Client: The target is the Clp protease adaptor ClpS from Bacteroidota. Its site mixes an acidic loop with helices bearing both greasy and charged side chains. How does a nanobody cover such a surface without stranding polar groups away from water?

The target sequence is MATFIQNSIRDYEDPKRKYEEDVLVLDEVDDVYKLILHNDDIHTFDEVINALIEICNHDLLQAEQCTMLVHYKGKCTVKTGSMDLLKPMHEKLIARSLTSEIV

The starting nanobody is QVQLQESGGGSVQAGGSLTLSCAASGYTDSISYMGWFRQAPGKENEGVAAIFIRSGSPTYADSVKGRFTISRDNAKDTVYLRMNSLKPEDTAIYYCASYTLYLSPGGSDVYWGQGTQVTVSS

This is the structural model for those sequences.
Amino acid sequence: MATFIQNSIRDYEDPKRKYEEDVLVLDEVDDVYKLILHNDDIHTFDEVINALIEICNHDLLQAEQCTMLVHYKGKCTVKTGSMDLLKPMHEKLIARSLTSEIV
Amino acid sequence: QVQLQESGGGSVQAGGSLTLSCAASGYTDSISYMGWFRQAPGKENEGVAAIFIRSGSPTYADSVKGRFTISRDNAKDTVYLRMNSLKPEDTAIYYCASYTLYLSPGGSDVYWGQGTQVTVSS
């Protein structure tokens, strides 16, 4: 059951976007951090999708895919960037009782 | 507390088309996605197609891509599976399922319909 949906999550991923992020991060950017959302047993899909749209500026499809990854894989990188960019996002996620970290 | 009612199954010749529908009732406000699974005699249950209720984004098993289309109506409590170019290997009992997901798999709810038979003769 879960295996079918997990394989379908891979179909949602944009290979070009994933490749772009990997290539650009390696040698060209100082102070690039990752904002990571971890799963919990408290929040529904709708609550998390709304939070990602409102706080992390996701569109609906991106938020939905990240929420699925958190559900099935345990975590998802929801934003990358400087500490100045990510810290306010992290603080807002924590205010909603979501579990996030900057790494 | 979600009830699913499937309809639209039946017999068809190879190359034909059928459309299945699944109407959800009861506590439907928190359904995250709905999908179709199938089980042929002597085989394990396999996923066929799923649709996220909020976005309408579809997902398909490789074996049905390009032939099957999952959709929802504007009411979002009913999903459809349009099956084109049917083959004998599509013969199975088709089950509708609904998923109410939390941010982790713990506490998530799954509800199943009773199934509808699809038979494709050569």

Consultant: In general, it has to match the nonpolar shapes while giving buried polar groups a partner. Every structure and outcome here is computed, with no laboratory measurement. Numbering runs sequentially along each chain, without an antibody scheme, and each round is compared with the parent, the best design so far.

Client: Round one combines Ser55Gly and Pro105Thr. The binder's Ser55, in CDR2, rests on target Leu60 and hydrogen-bonds to Glu64, while its Pro105, in CDR3, lies against target His71. How does predicted affinity change?

Consultant: Predicted affinity falls sharply. Gly55 only grazes target Leu60 and loses the hydrogen bond, while Thr105 hardly reaches target Asn39 and His71. Both replacements may also loosen their loops, but the blame cannot be divided between them.

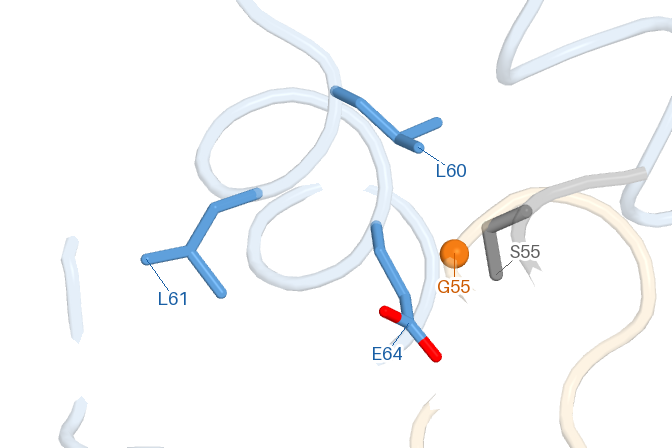
Ser55Gly is shown with the old side chain in gray, the new residue in orange, and target Leu60, Leu61 and Glu64 in blue. Dashes in these pictures mark polar contacts in a single prediction; some don't hold up in repeat predictions, and the text doesn't count them.

Client: Round two is Leu103Ile. This CDR3 leucine sits among target Asn39, Asp40, Val48 and Val70, with a main-chain hydrogen bond to His43. Which ranks higher, variant or parent?

Consultant: The parent is predicted to bind far more strongly. Isoleucine keeps those contacts and even adds packing against target His43 and Phe45, though contacts with Tyr12 and Asn39 lapse elsewhere. That hardly explains so large a loss; perhaps branching next to the backbone suits this pocket poorly.

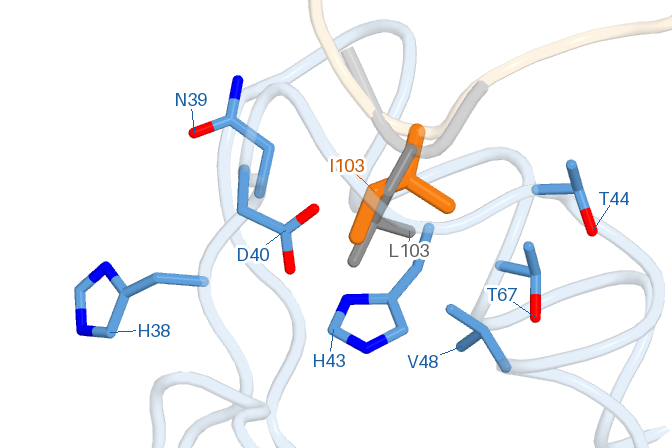
Leu103Ile is shown among target Asn39, Asp40, His43 and Val48.

Client: Tyr33Trp changes a CDR1 residue that touches target Ile5 and hydrogen-bonds to Tyr72. What is the expected outcome?

Consultant: Binding is likely impaired relative to the parent. Tryptophan still meets target Ile5 but loses the bond to Tyr72. Either that loss or the bulkier ring could be responsible.

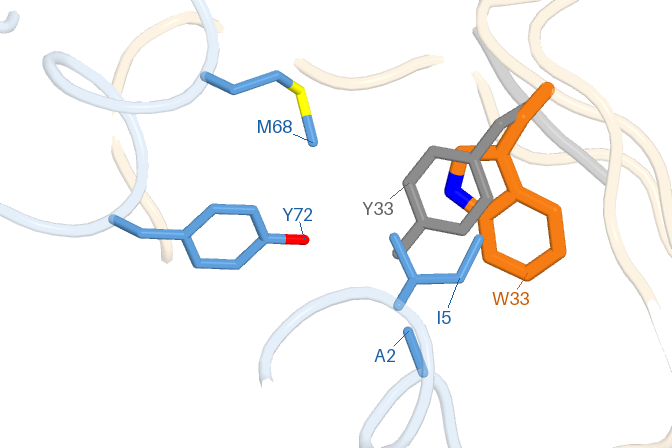
Tyr33Trp is shown beside target Ile5, Met68 and Tyr72.

Client: The binder's Arg54, in CDR2, forms a salt bridge with target Asp46, hydrogen-bonds to Asn50 and leans on Leu60. With Arg54Val, would it hold on more firmly?

Consultant: No, much less firmly, by the prediction. The variant cannot be placed reliably on the target, so its contacts are unknown. A short, uncharged valine presumably cannot replace either polar interaction.

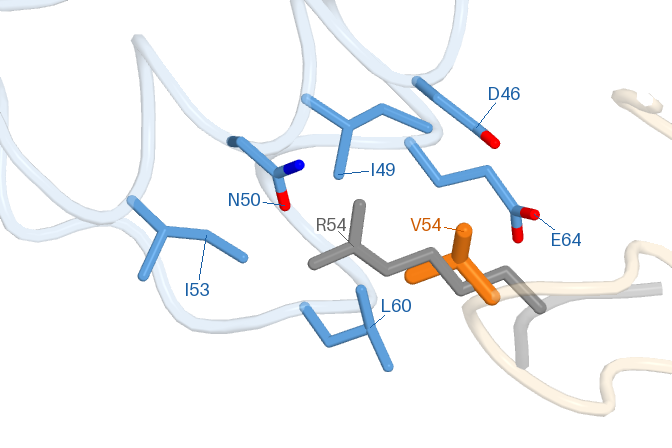
Arg54Val is shown with target Asp46, Asn50 and Leu60.

Client: Tyr33Phe returns to the binder tyrosine that meets target Ile5 and Tyr72. What happens to predicted affinity?

Consultant: Predicted affinity holds steady, and the parent stays. Phenylalanine keeps the contact with target Ile5 without bonding to Tyr72. That hydrogen bond therefore seems dispensable, which points to size or shape as tryptophan's problem.

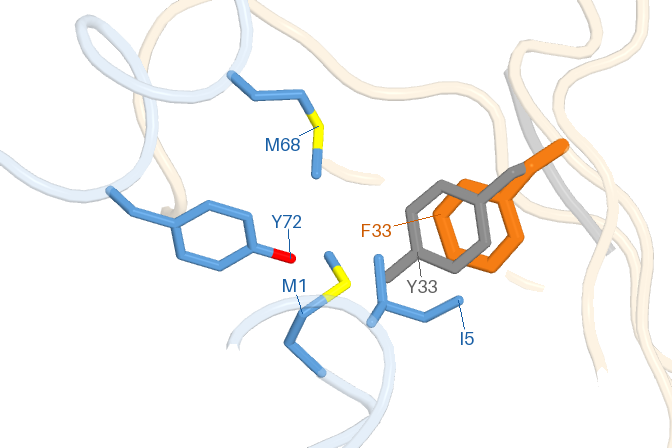
Tyr33Phe is shown near target Ile5, Met68 and Tyr72.

Client: Gly106Asn adds a side chain in CDR3, where glycine only brushes target Asp41. How does it rank against the parent?

Consultant: The variant appears stronger in the prediction and becomes the parent. Asn106 lies against target Asp41 and hydrogen-bonds to it, while binder Tyr102 gains contact with target Ile42 and His43. The amide probably helps by giving the carboxylate another partner.

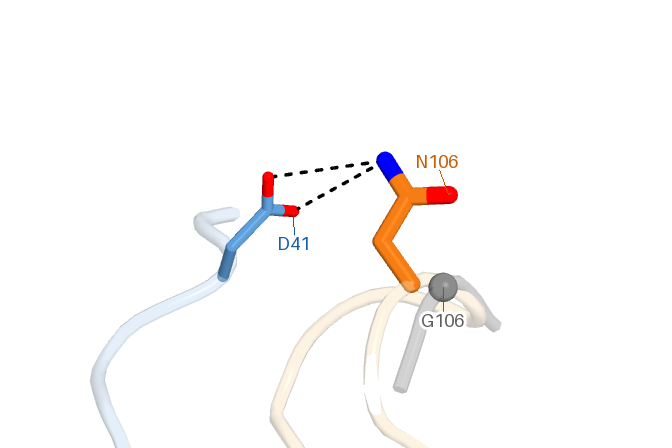
Gly106Asn is shown next to target Asp41.

Client: Next is Ser55Ala. In this parent, the serine touches target Leu60 and bonds to Glu64 through both its side chain and its backbone. What should we expect?

Consultant: Weaker binding is expected. Alanine touches both target residues and keeps the backbone bond, but has no hydroxyl. Although binder Ser57 picks up a bond to target Glu64, it apparently does not make up for the one lost.

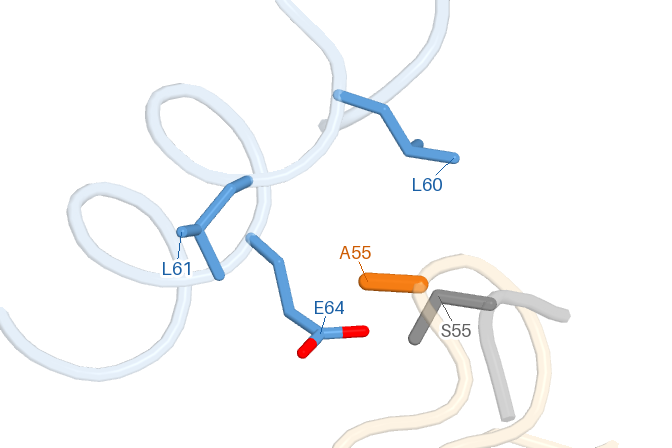
Ser55Ala is shown with target Leu60, Leu61 and Glu64.

Client: Round eight pairs Tyr33Ile with Leu103Met. The tyrosine now touches target Ile5 and Met68 and bonds to Tyr72; the leucine sits among target Asn39, Asp40, Val48 and Val70. Would the pair grip more firmly?

Consultant: Yes, the predicted grip is firmer, and both replacements carry forward. Ile33 retains only the contact with target Ile5. Met103 keeps the leucine's contacts and adds packing against target Leu37, His43 and Leu98. Its flexible chain may fill the pocket more fully, but this round cannot credit either replacement alone.

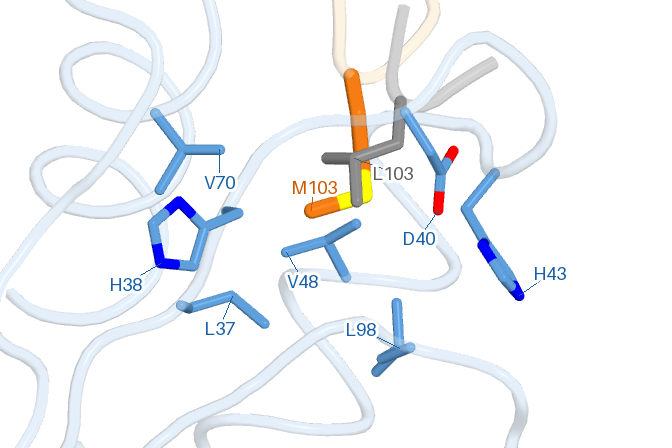
Leu103Met is shown among target Leu37, His43, Val48, Val70 and Leu98.

Client: Tyr102Ser alters a CDR3 residue that rests on target Thr44 and bonds through its backbone to His71. Which way does predicted affinity move?

Consultant: Predicted affinity drops steeply. Serine preserves the backbone bond but loses target Thr44, and the binder's neighbouring Met103 shifts its contacts, leaving target Leu37 and Asp40. A larger side chain here may help seat the whole loop.

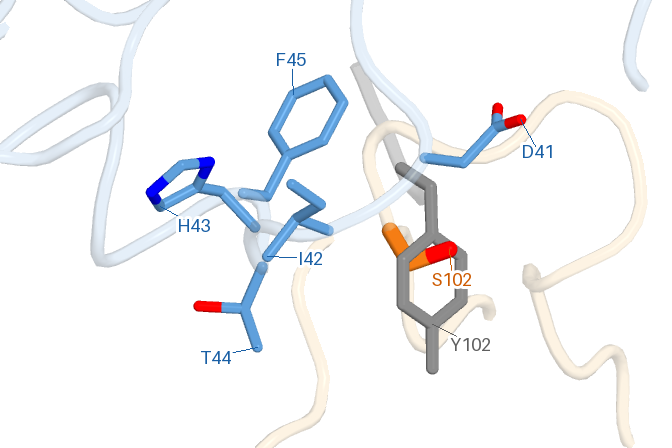
Tyr102Ser is shown beside target Ile42, His43 and Thr44.

Client: Ile33Phe comes together with Phe52Thr. The isoleucine touches target Ile5, and the CDR2 phenylalanine spans target Ser8, Ile9, Glu64 and Met68. Which design binds more strongly?

Consultant: The parent, by a wide predicted margin. Phe33 meets target Ile9 instead of Ile5, and Thr52 makes no lasting contact. Losing the broad aromatic surface at position 52 is a plausible cause, though the two replacements are not separated.

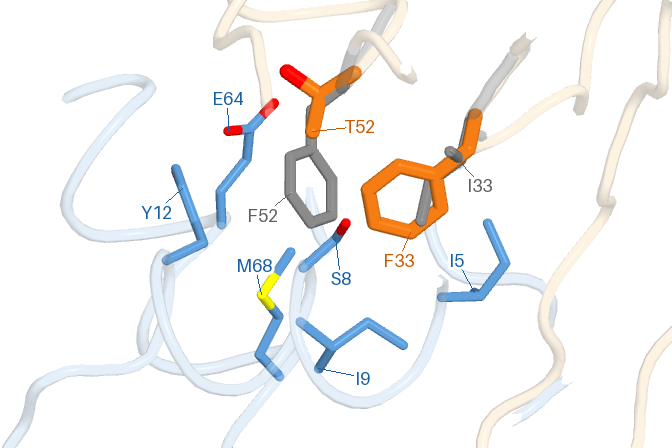
Phe52Thr and Ile33Phe are shown with target Ile5, Ser8, Ile9, Glu64 and Met68.

Client: Tyr102Arg revisits the binder tyrosine lying on target Thr44, with its backbone bonded to His71. What is the expected result?

Consultant: Binding is expected to improve, and this variant becomes the parent. Arginine keeps both interactions and adds a hydrogen bond to the backbone of target Ile42. Its long stem seems to supply the packing that tyrosine offers and serine lacks. Positive charge may also suit this acidic loop, although no salt bridge appears.

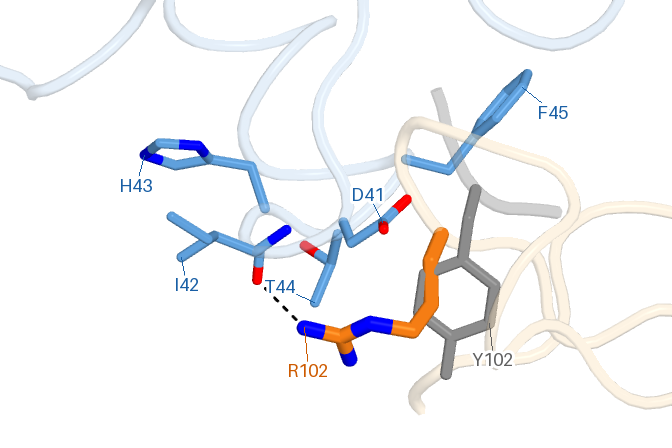
Tyr102Arg is shown beside target Asp41, Ile42 and Thr44.

Client: The binder's Ser104, in CDR3, touches target Asn39 and hydrogen-bonds to the Asp40 backbone, Asp41 and His71. Would Ser104Lys tighten the hold?

Consultant: No, the modelled hold is far looser. Lysine merely rests against target Asp41, and those hydrogen bonds vanish, as does the main-chain bond from binder Leu101 to target Phe45. This spot apparently needs a compact fit that an opposite charge cannot replace.

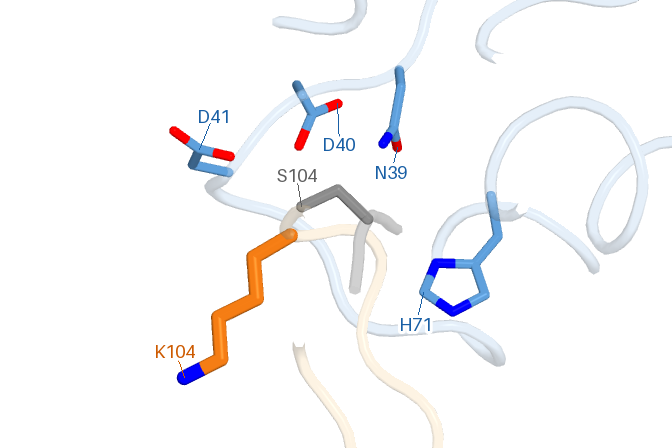
Ser104Lys is shown with target Asn39, Asp40, Asp41 and His71.

Client: Round thirteen combines Met103Asp and Asn106Tyr. The methionine fills the pocket that includes target Leu37, Val48, Val70 and Leu98, and the asparagine bonds to target Asp41. How does predicted affinity respond?

Consultant: Predicted affinity falls a long way, and no dependable binding arrangement emerges. Burying a carboxylate among greasy residues near target Asp40 is probably costly, and tyrosine may not reproduce the amide's bond. Either or both could be responsible.

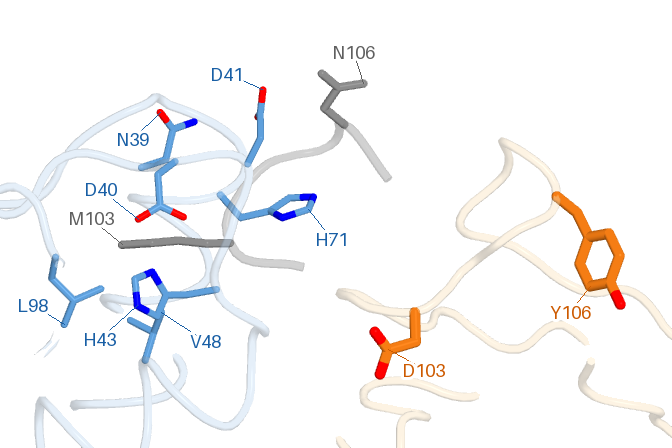
Met103Asp and Asn106Tyr are laid onto the parent's pose, near target Asp40, Asp41, Val48 and Leu98.

Client: Arg54Glu reverses the charge of the binder residue that engages target Asp46, Asn50 and Leu60. How do variant and parent compare?

Consultant: The parent is computed to bind much more strongly. The variant's position on the target is too uncertain to read contacts from. In the parent's arrangement, glutamate would face target Asp46, presumably turning attraction into repulsion.

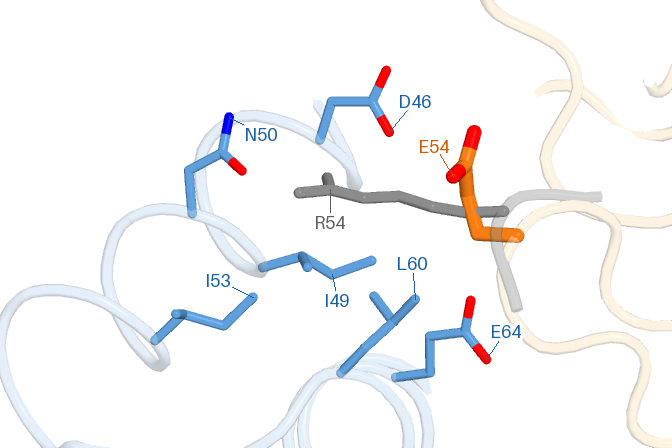
Arg54Glu is shown with target Asp46, Asn50, Leu60 and Glu64.

Client: Ser32Asn is paired with Met103Leu. The CDR1 serine touches target Phe45, and the methionine reaches through its pocket to target Leu37 and Leu98. What is expected here?

Consultant: Predicted binding is comparable, so the parent is kept. Asn32 still touches target Phe45, while Leu103 gives up packing against target Leu37, His43 and Leu98 but keeps its main-chain bond. Unless Asn32 offsets a loss, methionine's extra reach adds little, which cautions against crediting it for round eight.

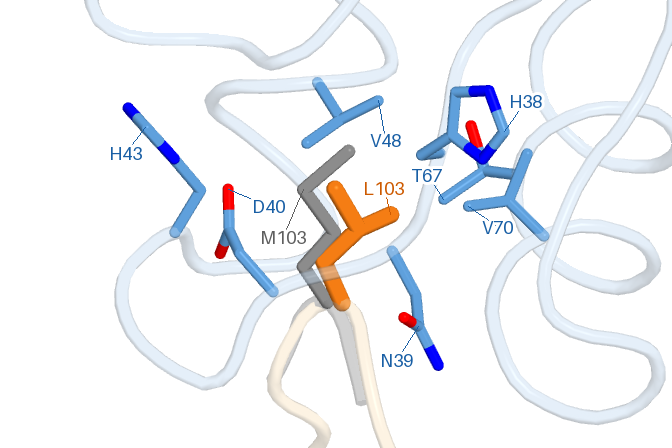
Met103Leu is shown among target Asn39, His43, Val48 and Val70.

Client: Arg54Asn puts a neutral amide where arginine pairs with target Asp46 and contacts Asn50 and Leu60. Would the binder hold more firmly?

Consultant: No, it is predicted to hold far less firmly. Asparagine only skims target Asp46, Leu60 and Glu64. Taken with valine and glutamate, this suggests that the position needs arginine's combination of reach and positive charge.

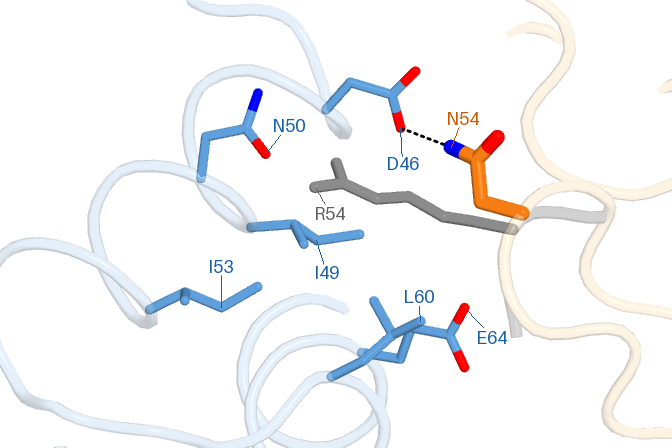
Arg54Asn is shown near target Asp46, Asn50, Leu60 and Glu64.

Client: Ala50Tyr enlarges a CDR2 residue that scarcely reaches target Phe4 and Ile5. What does that do to predicted affinity?

Consultant: Predicted affinity is about unchanged, and alanine stays. Tyrosine lies against target Phe4, Ile5 and Ser8 and hydrogen-bonds to Ser8. However, binder Ile33 and Thr59 lose their contacts with those same residues, so the ring may simply take over what its neighbours supply.

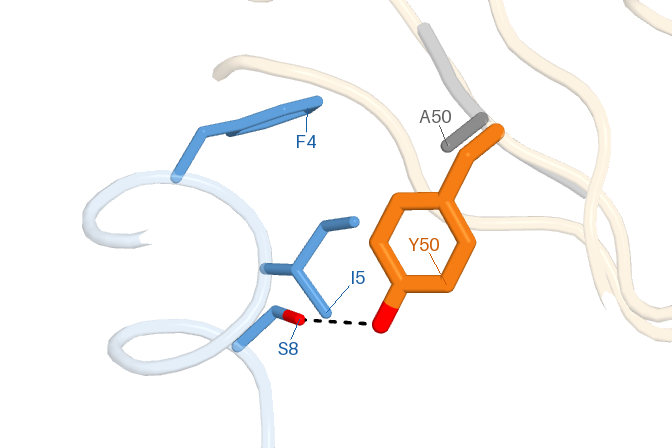
Ala50Tyr is shown beside target Phe4, Ile5 and Ser8.

Client: Which design is best overall?

Consultant: The parent from round eleven, carrying Tyr33Ile, Tyr102Arg, Leu103Met and Gly106Asn. It is predicted to bind far better than the start, with a confidently modelled interface.

Its sequence is QVQLQESGGGSVQAGGSLTLSCAASGYTDSISIMGWFRQAPGKENEGVAAIFIRSGSPTYADSVKGRFTISRDNAKDTVYLRMNSLKPEDTAIYYCASYTLRMSPNGSDVYWGQGTQVTVSS

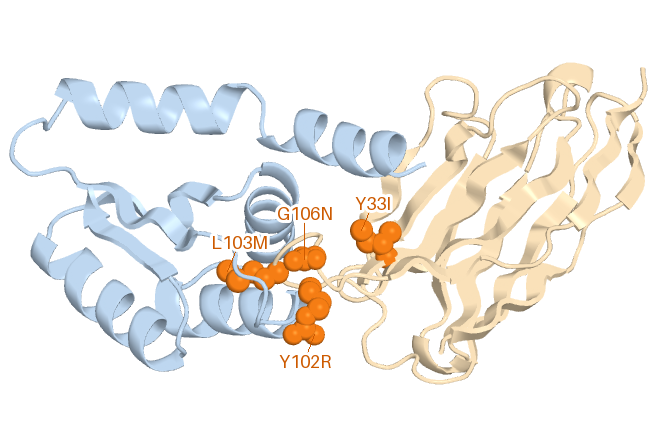
The whole final complex is shown with the target in pale blue, the binder in pale orange, and side chains that differ from the start as orange spheres.

Client: So what does this target want from a binder?

Consultant: The predictions favor a CDR3 that pairs its backbone with target Asp40, His43 and Phe45. Along that binder loop, they favor a long side chain at 102, with arginine ahead of tyrosine; methionine or leucine in the pocket at 103; a compact serine at 104; and asparagine at 106 to partner target Asp41. In CDR2, they favor Arg54 facing target Asp46 and the Ser55 hydroxyl facing target Glu64. Binder Phe52 and Pro105 also look worth keeping, though that evidence comes from paired replacements.

The side facing the target's first helix seems more forgiving. Binder position 33 accepts tyrosine or phenylalanine and holds isoleucine in the best design, while tyrosine at 50 brings no net gain. The predictions argue against tryptophan at 33, against shortening 54, 55 or 102, against isoleucine and probably aspartate at 103, and against lysine at 104. Even beside this acidic surface, positive charge appears to help only where the side chain fits without disturbing the backbone pairing.